Biochemist: The target is the crossover junction endodeoxyribonuclease RusA: MTNVNLDLPFPPSGNHMYKHTRQGHHYLTPLAREYYNLVATKVRMQCGVLELATPLEVICTLFPPDKRRRDLDNAWKVIGDSLTKSSFWLDDKWIRKLTLQWGEVQTPAMARLFIGNYVEKETTL

The starting design is a 72-residue minibinder: MEEFEFLKEFKNRKEKVKFYKKLTEEEEKFVLEKYEKYKDSDEEYKEYAEEYKELFEEFKELRKYLEELEEQ

Computed backbone of the complex, before any changes:
Amino acid sequence: MTNVNLDLPFPPSGNHMYKHTRQGHHYLTPLAREYYNLVATKVRMQCGVLELATPLEVICTLFPPDKRRRDLDNAWKVIGDSLTKSSFWLDDKWIRKLTLQWGEVQTPAMARLFIGNYVEKETTL
Amino acid sequence: MEEFEFLKEFKNRKEKVKFYKKLTEEEEKFVLEKYEKYKDSDEEYKEYAEEYKELFEEFKELRKYLEELEEQ
């Protein structure tokens, strides 16, 4: 597999992915639905349908729009879910090494992903 | 037997290019529609509109490439 570089829009907050009805039902917000649509379309344009199912290393750098405190793992959950829905990989369980990090504050905010094969070190003996 | 395999392979290649060309045309229309829908929006939707605009140009280029392959 050739390494893949993806630039994605900065994800919506995980707290804003769903709305609740008075009956207790949940539904995707319009913003969350558009984020998923956009990620799926970018993946299809750049990669087609991959359905990666081999050990992977992922480096995700998030460039936030401001200095407000944000939770890296909440942001990753949205990004990871979006890539799964886009059939970029069969399941995110194939990720053997994941590096999440903040980048500099940037306008427009964005997420930069590097995805490559994870090669386990072979130990003689 | 060999002519049979040759015709299948040739047919499959032309059909594959035709199939991807159709899919690319559908994606091109989808992203243009999304751009038009959100181009005058504010906040995150405006940013999404710009991403759709870039994708529209990329799908248009892919479609032209597939059209050239089809003519070969």

Where do they meet?

Structural biologist: Mostly along a helical face of the target. Binder helix 2 covers its nonpolar L31, L38 and M45, while binder K34, Y38 and Y52 gather around target E34. All structures and binding outcomes here come from computed models rather than measurements. Each mutant is compared with the template, the best design so far.

Biochemist: Binder V31, in helix 1, grazes target T41. What does V31->T do?

Structural biologist: It is predicted to improve binding, and this mutant becomes the template. Threonine also only grazes T41, but binder Y38 gains a hydrogen bond to target E34 and binder Y52 settles against that glutamate, so the benefit may be indirect.

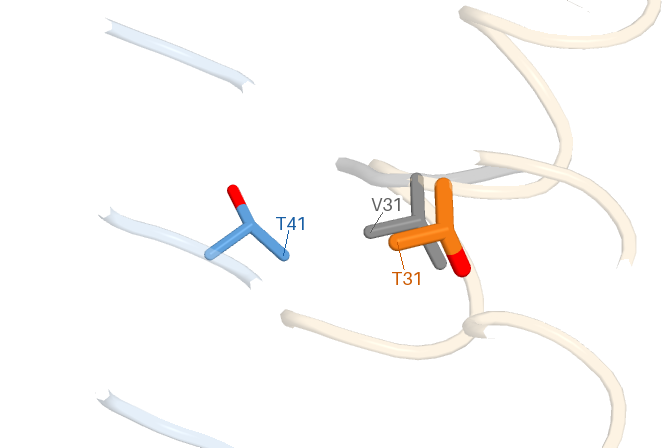
V31->T beside target T41, with the old side chain gray, the new one orange and target residues blue. These views use one predicted model apiece and draw its polar contacts as dashes; the text goes by what most predictions agree on, which may be fewer bonds.

Biochemist: Binder E51, in helix 2, touches target P9 and L38 and forms a salt bridge with target K42. What about E51->D?

Structural biologist: Predicted binding is weaker, so the template stands. Aspartate keeps only the L38 contact, and binder Y52 no longer rests against target E34. The charge is the same, but the shorter side chain probably lacks the reach.

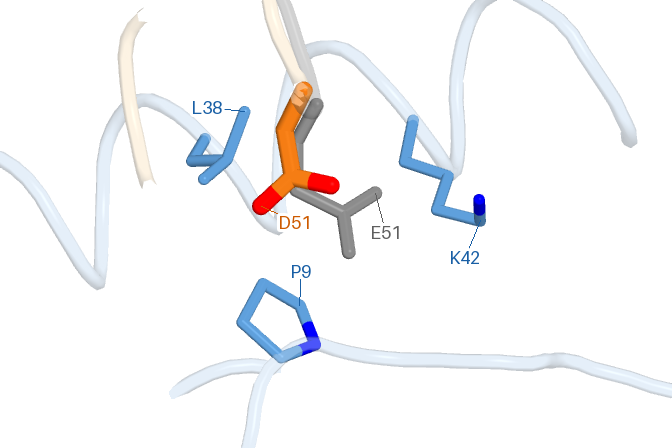
E51->D with target P9, L38 and K42.

Biochemist: Binder Y38 hydrogen-bonds to target E34, binder Y45 to the backbone of target L31, and binder Y48 lies among target P9, L31, E34, Y35 and L38. How do Y38->D, Y45->V and Y48->V fare together?

Structural biologist: The calculation strongly disfavors them and cannot place the binder reliably. Valines probably cover too little surface, and aspartate may repel target E34, though the effects cannot be separated.

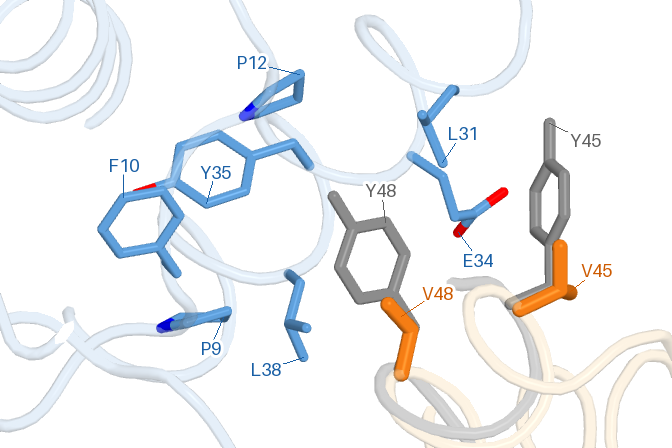
Y48->V and Y45->V laid onto the template's pose, near target P9, L31, E34, Y35 and L38.

Biochemist: Binder L55, in helix 2, sits against target T41, K42 and M45. And L55->I?

Structural biologist: Predicted binding is essentially unchanged, so leucine stays. Isoleucine meets the same residues, while contacts elsewhere come and go. Either branched nonpolar shape seems to fit.

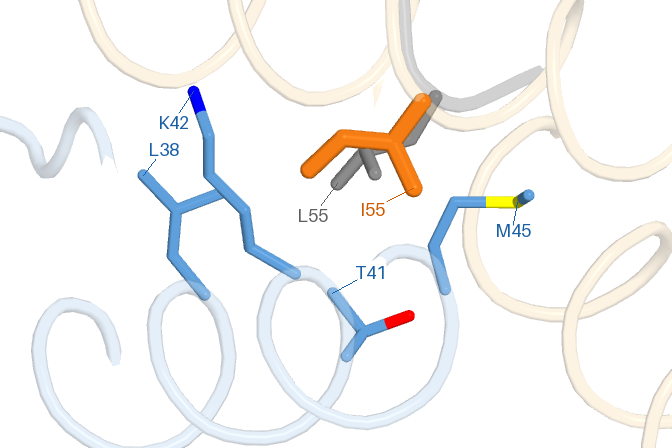
L55->I among target L38, T41, K42 and M45.

Biochemist: Binder loop residues M1 and E2 have no lasting target contact, while Y45, in helix 2, touches target L31 and bonds to its backbone. What comes of M1->S, E2->H and Y45->W?

Structural biologist: They are predicted to strengthen binding, and all enter the template. Tryptophan gives up the hydrogen bond but spreads across target P30, L31 and E34. Elsewhere, binder F19 meets target V49, and binder Y20 touches target G48 and bonds to the V49 backbone. The broader ring is a plausible cause, since binder S1 and H2 remain unengaged, but no mutant isolates it.

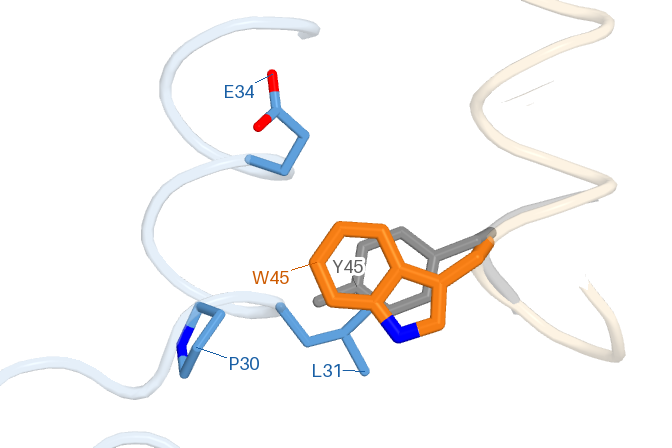
Y45->W with target P30, L31 and E34.

Biochemist: Binder E9 is another loop residue without a regular partner on the target. Does E9->R matter?

Structural biologist: The calculation is about neutral, and the template keeps glutamate. Arginine hydrogen-bonds to the backbone of target C47, but a bond from a flexible side chain may gain little over bonding to water.

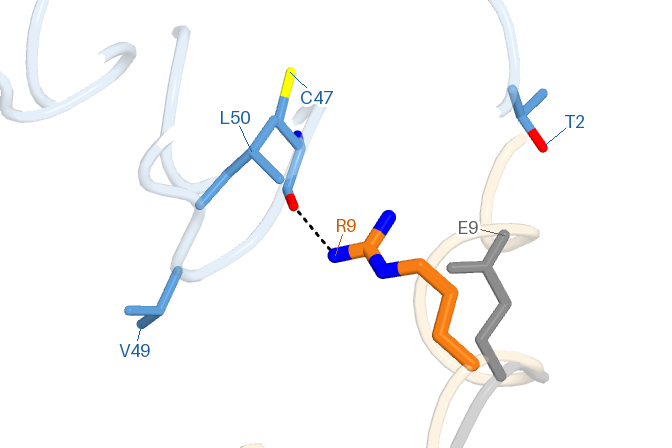
E9->R near target T2, C47, V49 and L50.

Biochemist: Binder F6 lies over target Q46, C47 and G48, binder L23 touches target R44, and binder F59 meets target T41, R44 and M45. What about F6->W, L23->R and F59->I?

Structural biologist: Predicted binding is far weaker, and none is kept. W6 disengages, R23 only brushes R44, and I59 retains just M45. Binder F19 and Y20 also lose the target loop at G48 and V49. Poorer packing and repulsion between the arginines could both contribute.

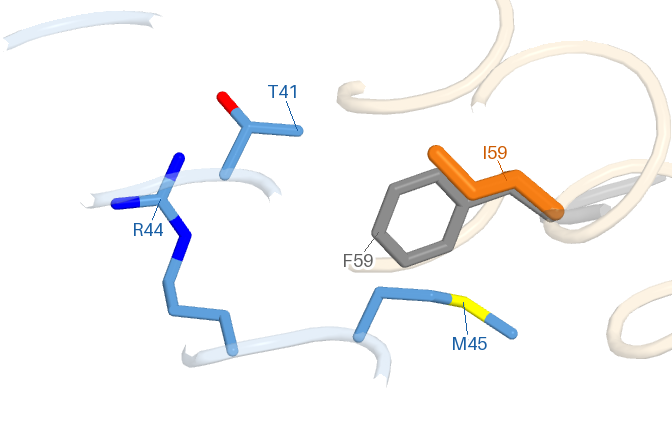
F59->I with target T41, R44 and M45.

Biochemist: And F59->N alone, replacing that helix 2 ring against target T41, R44 and M45?

Structural biologist: It is predicted to impair binding severely, so phenylalanine remains. No dependable bound arrangement emerges. A small polar amide is probably a poor substitute for a ring covering methionine and the nonpolar parts of threonine and arginine.

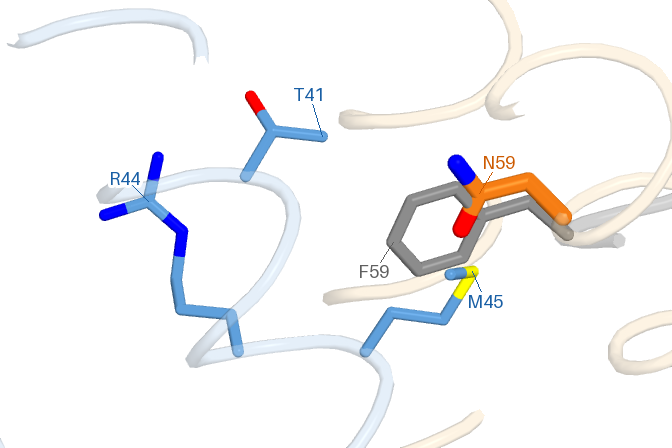
F59->N beside target T41, R44 and M45.

Biochemist: Binder F6 covers target Q46 to G48, binder L55 touches target T41, K42 and M45, and binder L62 also touches M45. What happens with F6->M, L55->A and L62->F?

Structural biologist: This mutant is heavily disfavored by the calculation and is dropped. M6 and F62 make no lasting contact, A55 merely skims T41 and M45, and binder F19 and Y20 leave the target loop. Binder E54 gains a salt bridge to target K42, which apparently cannot offset the combined loss of packing.

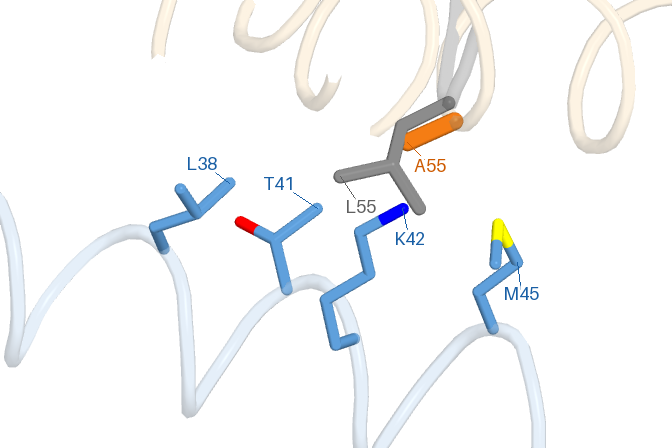
L55->A among target L38, T41, K42 and M45.

Biochemist: Binder K34, in helix 1, lies against target E34 and forms a salt bridge with it. What does K34->S do?

Structural biologist: It is predicted to weaken binding greatly, so lysine stays. The binder's position becomes uncertain. Serine has neither the charge nor the length for that salt bridge, which suggests the pair is an anchor.

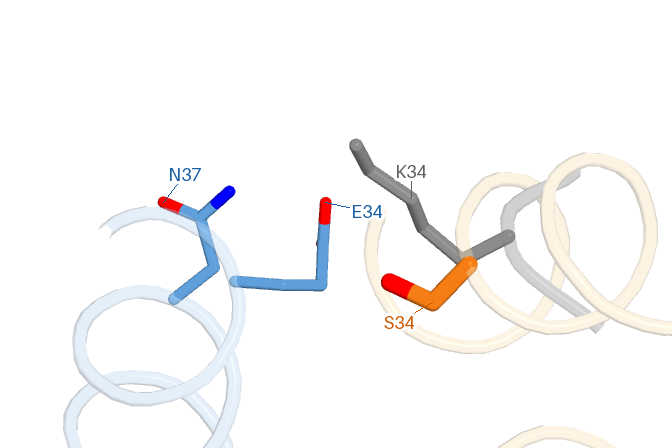
K34->S laid onto the template's pose, near target E34 and N37.

Biochemist: Binder Y20, in helix 1, touches target G48 and V49 and bonds to the V49 backbone. How about Y20->S?

Structural biologist: Predicted binding hardly moves, and the template is retained. Serine loses those contacts, and binder F19, L23 and F30 lose theirs with target V49, R44 and N37. The contacts do not explain this tolerance, though it suggests they contribute little.

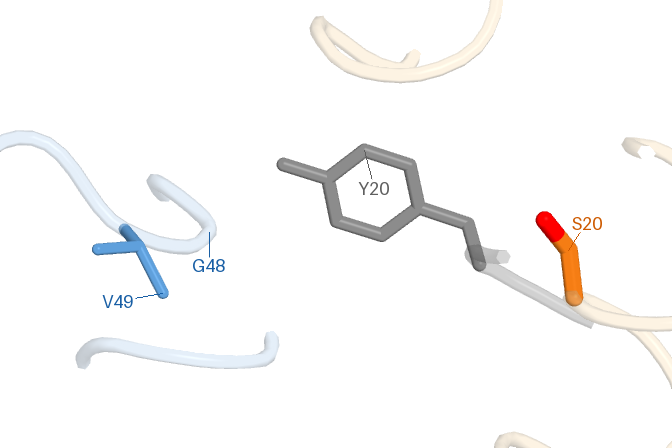
Y20->S with target G48 and V49.

Biochemist: Binder Y38, in helix 1, both leans on target E34 and hydrogen-bonds to it. What of Y38->I?

Structural biologist: The calculation disfavors it, so tyrosine is kept. Isoleucine has no persistent target contact, presumably because it is shorter and has no polar group to offer the carboxylate.

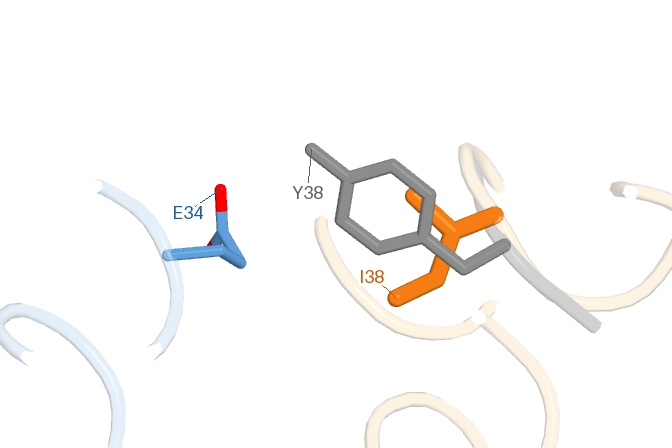
Y38->I beside target E34.

Biochemist: Back at binder K34 and its salt bridge to target E34, what about K34->N?

Structural biologist: Predicted binding is much weaker, and the template stands. Asparagine does hydrogen-bond to E34. Taken with the serine mutant, this suggests that a short neutral donor cannot replace lysine's reach and positive charge.

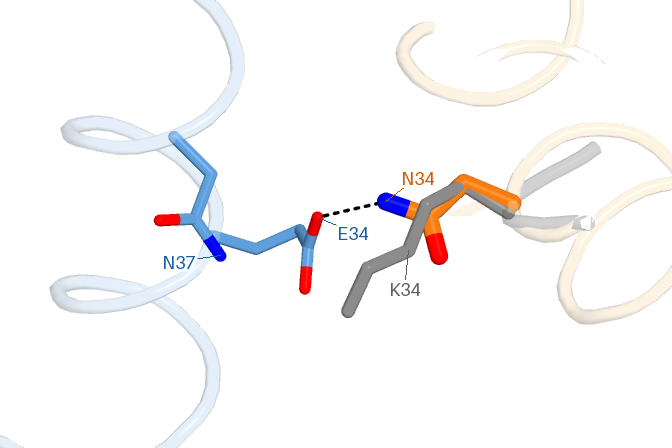
K34->N with target E34 and N37.

Biochemist: Binder E9 has no regular partner, binder E51 touches target L38 and pairs with target K42, and binder L62 meets target M45. How do E9->R, E51->I and L62->M fare?

Structural biologist: They are favored by the calculation and form the new template. I51 forfeits the salt bridge but contacts target P9 as well as L38, M62 stays against M45, and R9 has no lasting contact here. A nonpolar residue may suit the proline and leucine better. E9->R alone is about neutral, which points toward the other mutations without separating them.

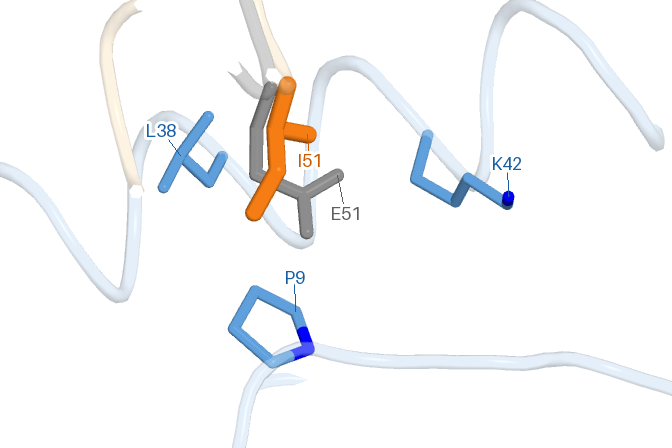
E51->I with target P9, L38 and K42.

Biochemist: Binder F4, in the N-terminal loop, makes no sustained contact with the target. And F4->E?

Structural biologist: It is predicted to impair binding sharply and is not kept. Glutamate makes no sustained contact either, but nearby binder F6 loses target Q46, C47 and G48. F4 may hold the binder's loop in a shape that presents F6.

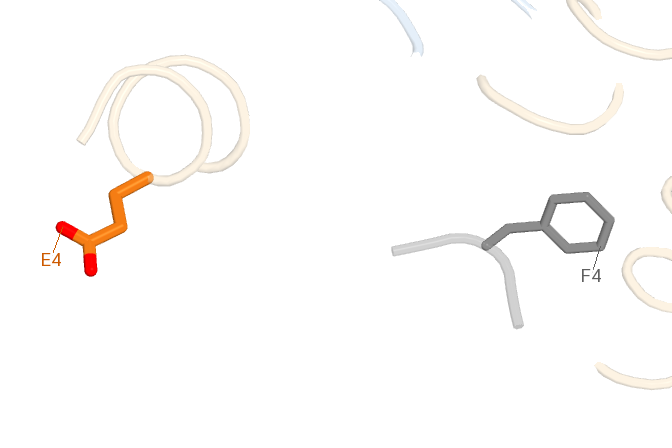
F4->E with the old binder laid onto the new pose and no target residue close enough to draw.

Biochemist: Suppose that same F4 changes along with binder F30, which touches target N37, and binder Y38, which bonds to target E34. What do F4->Y, F30->L and Y38->Q give?

Structural biologist: Far weaker predicted binding, leaving the template as it is. Glutamine preserves both the hydrogen bond and the packing with E34, but L30 loses N37, Y4 remains unengaged, and binder F19 and Y20 release the target loop. Similar losses are tolerated with Y20->S, so the contacts leave the cause unclear.

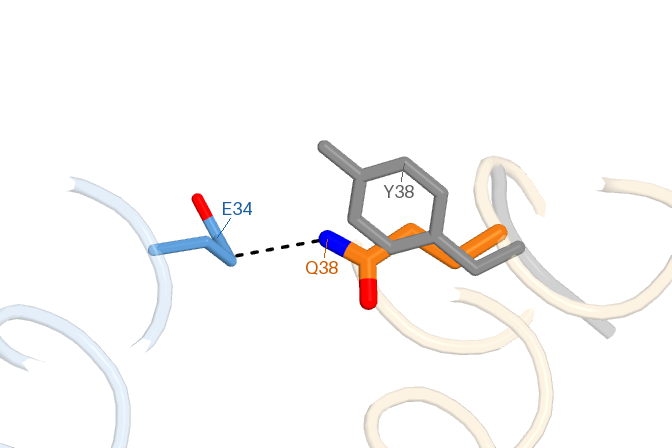
Y38->Q beside target E34.

Biochemist: In helix 2, binder Y48 meets target L31, E34, Y35 and L38, binder I51 meets target P9 and L38, and binder E58 meets target M45. What about Y48->F, I51->M and E58->T?

Structural biologist: Together they are predicted to weaken binding, and none carries forward. M51 and T58 keep their partners, but F48 loses Y35. Binder Y52 stops leaning on target E34, while binder E3 reaches target M45. The missing hydroxyl may alter how the ring sits, although this mutant does not isolate it.

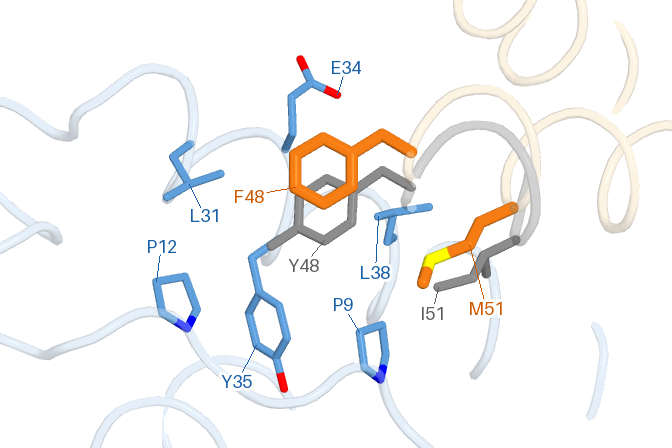
Y48->F and I51->M among target P9, L31, E34, Y35 and L38.

Biochemist: Binder I51 touches target P9 and L38, binder Y52 bonds to target E34 and covers L38, and binder F59 spans target T41, R44 and M45. What follows from I51->V, Y52->G and F59->M?

Structural biologist: The calculation disfavors them by a wide margin, so the template holds. V51 keeps its partners, but G52 scarcely reaches L38 and M59 retains only M45. Despite some new contacts elsewhere, binder F19 and Y20 lose the target loop, and binder E43 approaches the like-charged target D66. Removing both rings probably costs packing, and glycine may destabilize the helix.

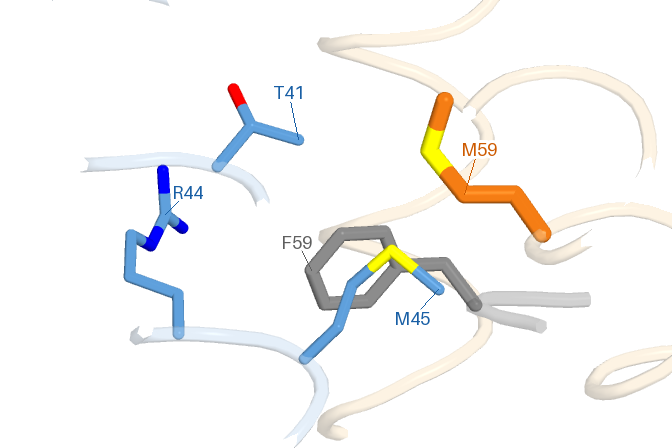
F59->M with target T41, R44 and M45.

Biochemist: Binder loop residue F6 rests on target Q46, C47 and G48. What does F6->I do alone?

Structural biologist: Predicted binding falls steeply, so phenylalanine stays. Isoleucine only grazes target C47, G48 and V49, and binder F19 and Y20 lose their contacts there. Tryptophan and methionine also disengage in the combined mutants, so phenylalanine's particular size and flat shape seem to matter.

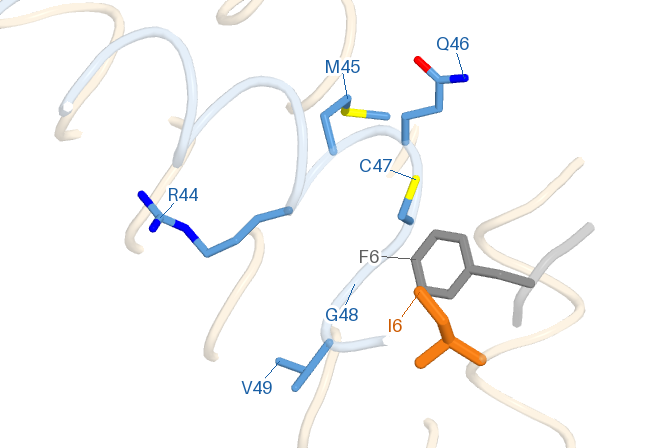
F6->I near target Q46, C47, G48 and V49.

Biochemist: Which design is best overall?

Structural biologist: The template carrying M1->S, E2->H, E9->R, V31->T, Y45->W, E51->I and L62->M. Its interface is confidently modelled, and its predicted binding is far stronger than the starting design's. Its sequence is: SHEFEFLKRFKNRKEKVKFYKKLTEEEEKFTLEKYEKYKDSDEEWKEYAEIYKELFEEFKEMRKYLEELEEQ

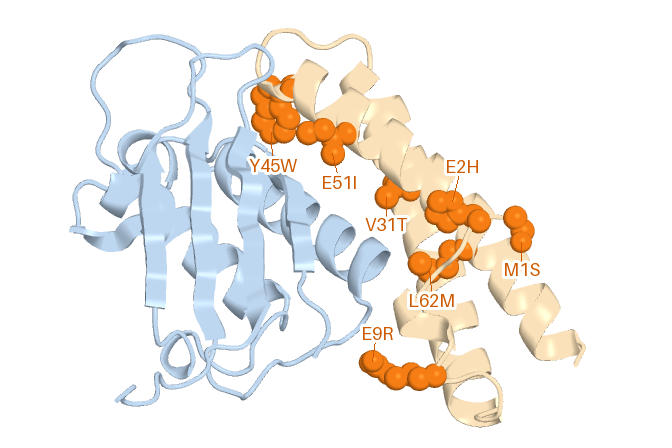
The whole final complex, with the target pale blue, the binder pale orange and side chains that differ from the start as orange spheres.

Biochemist: So what does this target want from a binder?

Structural biologist: Around target E34, the predictions favor a long, positive side chain at binder position 34, supported by hydrogen-bonding tyrosines at 38 and 52. Along the target's P30, L31, L38, T41 and M45, they favor broad nonpolar cover: binder aromatics at 45, 48 and 59, and leucine or isoleucine at 55. Binder T31 is favored on its own, whereas W45, I51 and M62 are favored only as parts of combinations. Near target Q46 to G48, the preference is for binder F6, with F4 probably supporting it.

The predictions argue against short neutral residues at binder position 34, isoleucine at 6 or 38, aspartate at 51, asparagine at 59 and glutamate at 4, and generally against shrinking the central aromatics. They are largely indifferent to hydrogen bonds from binder positions 9 and 20 to the target's backbone.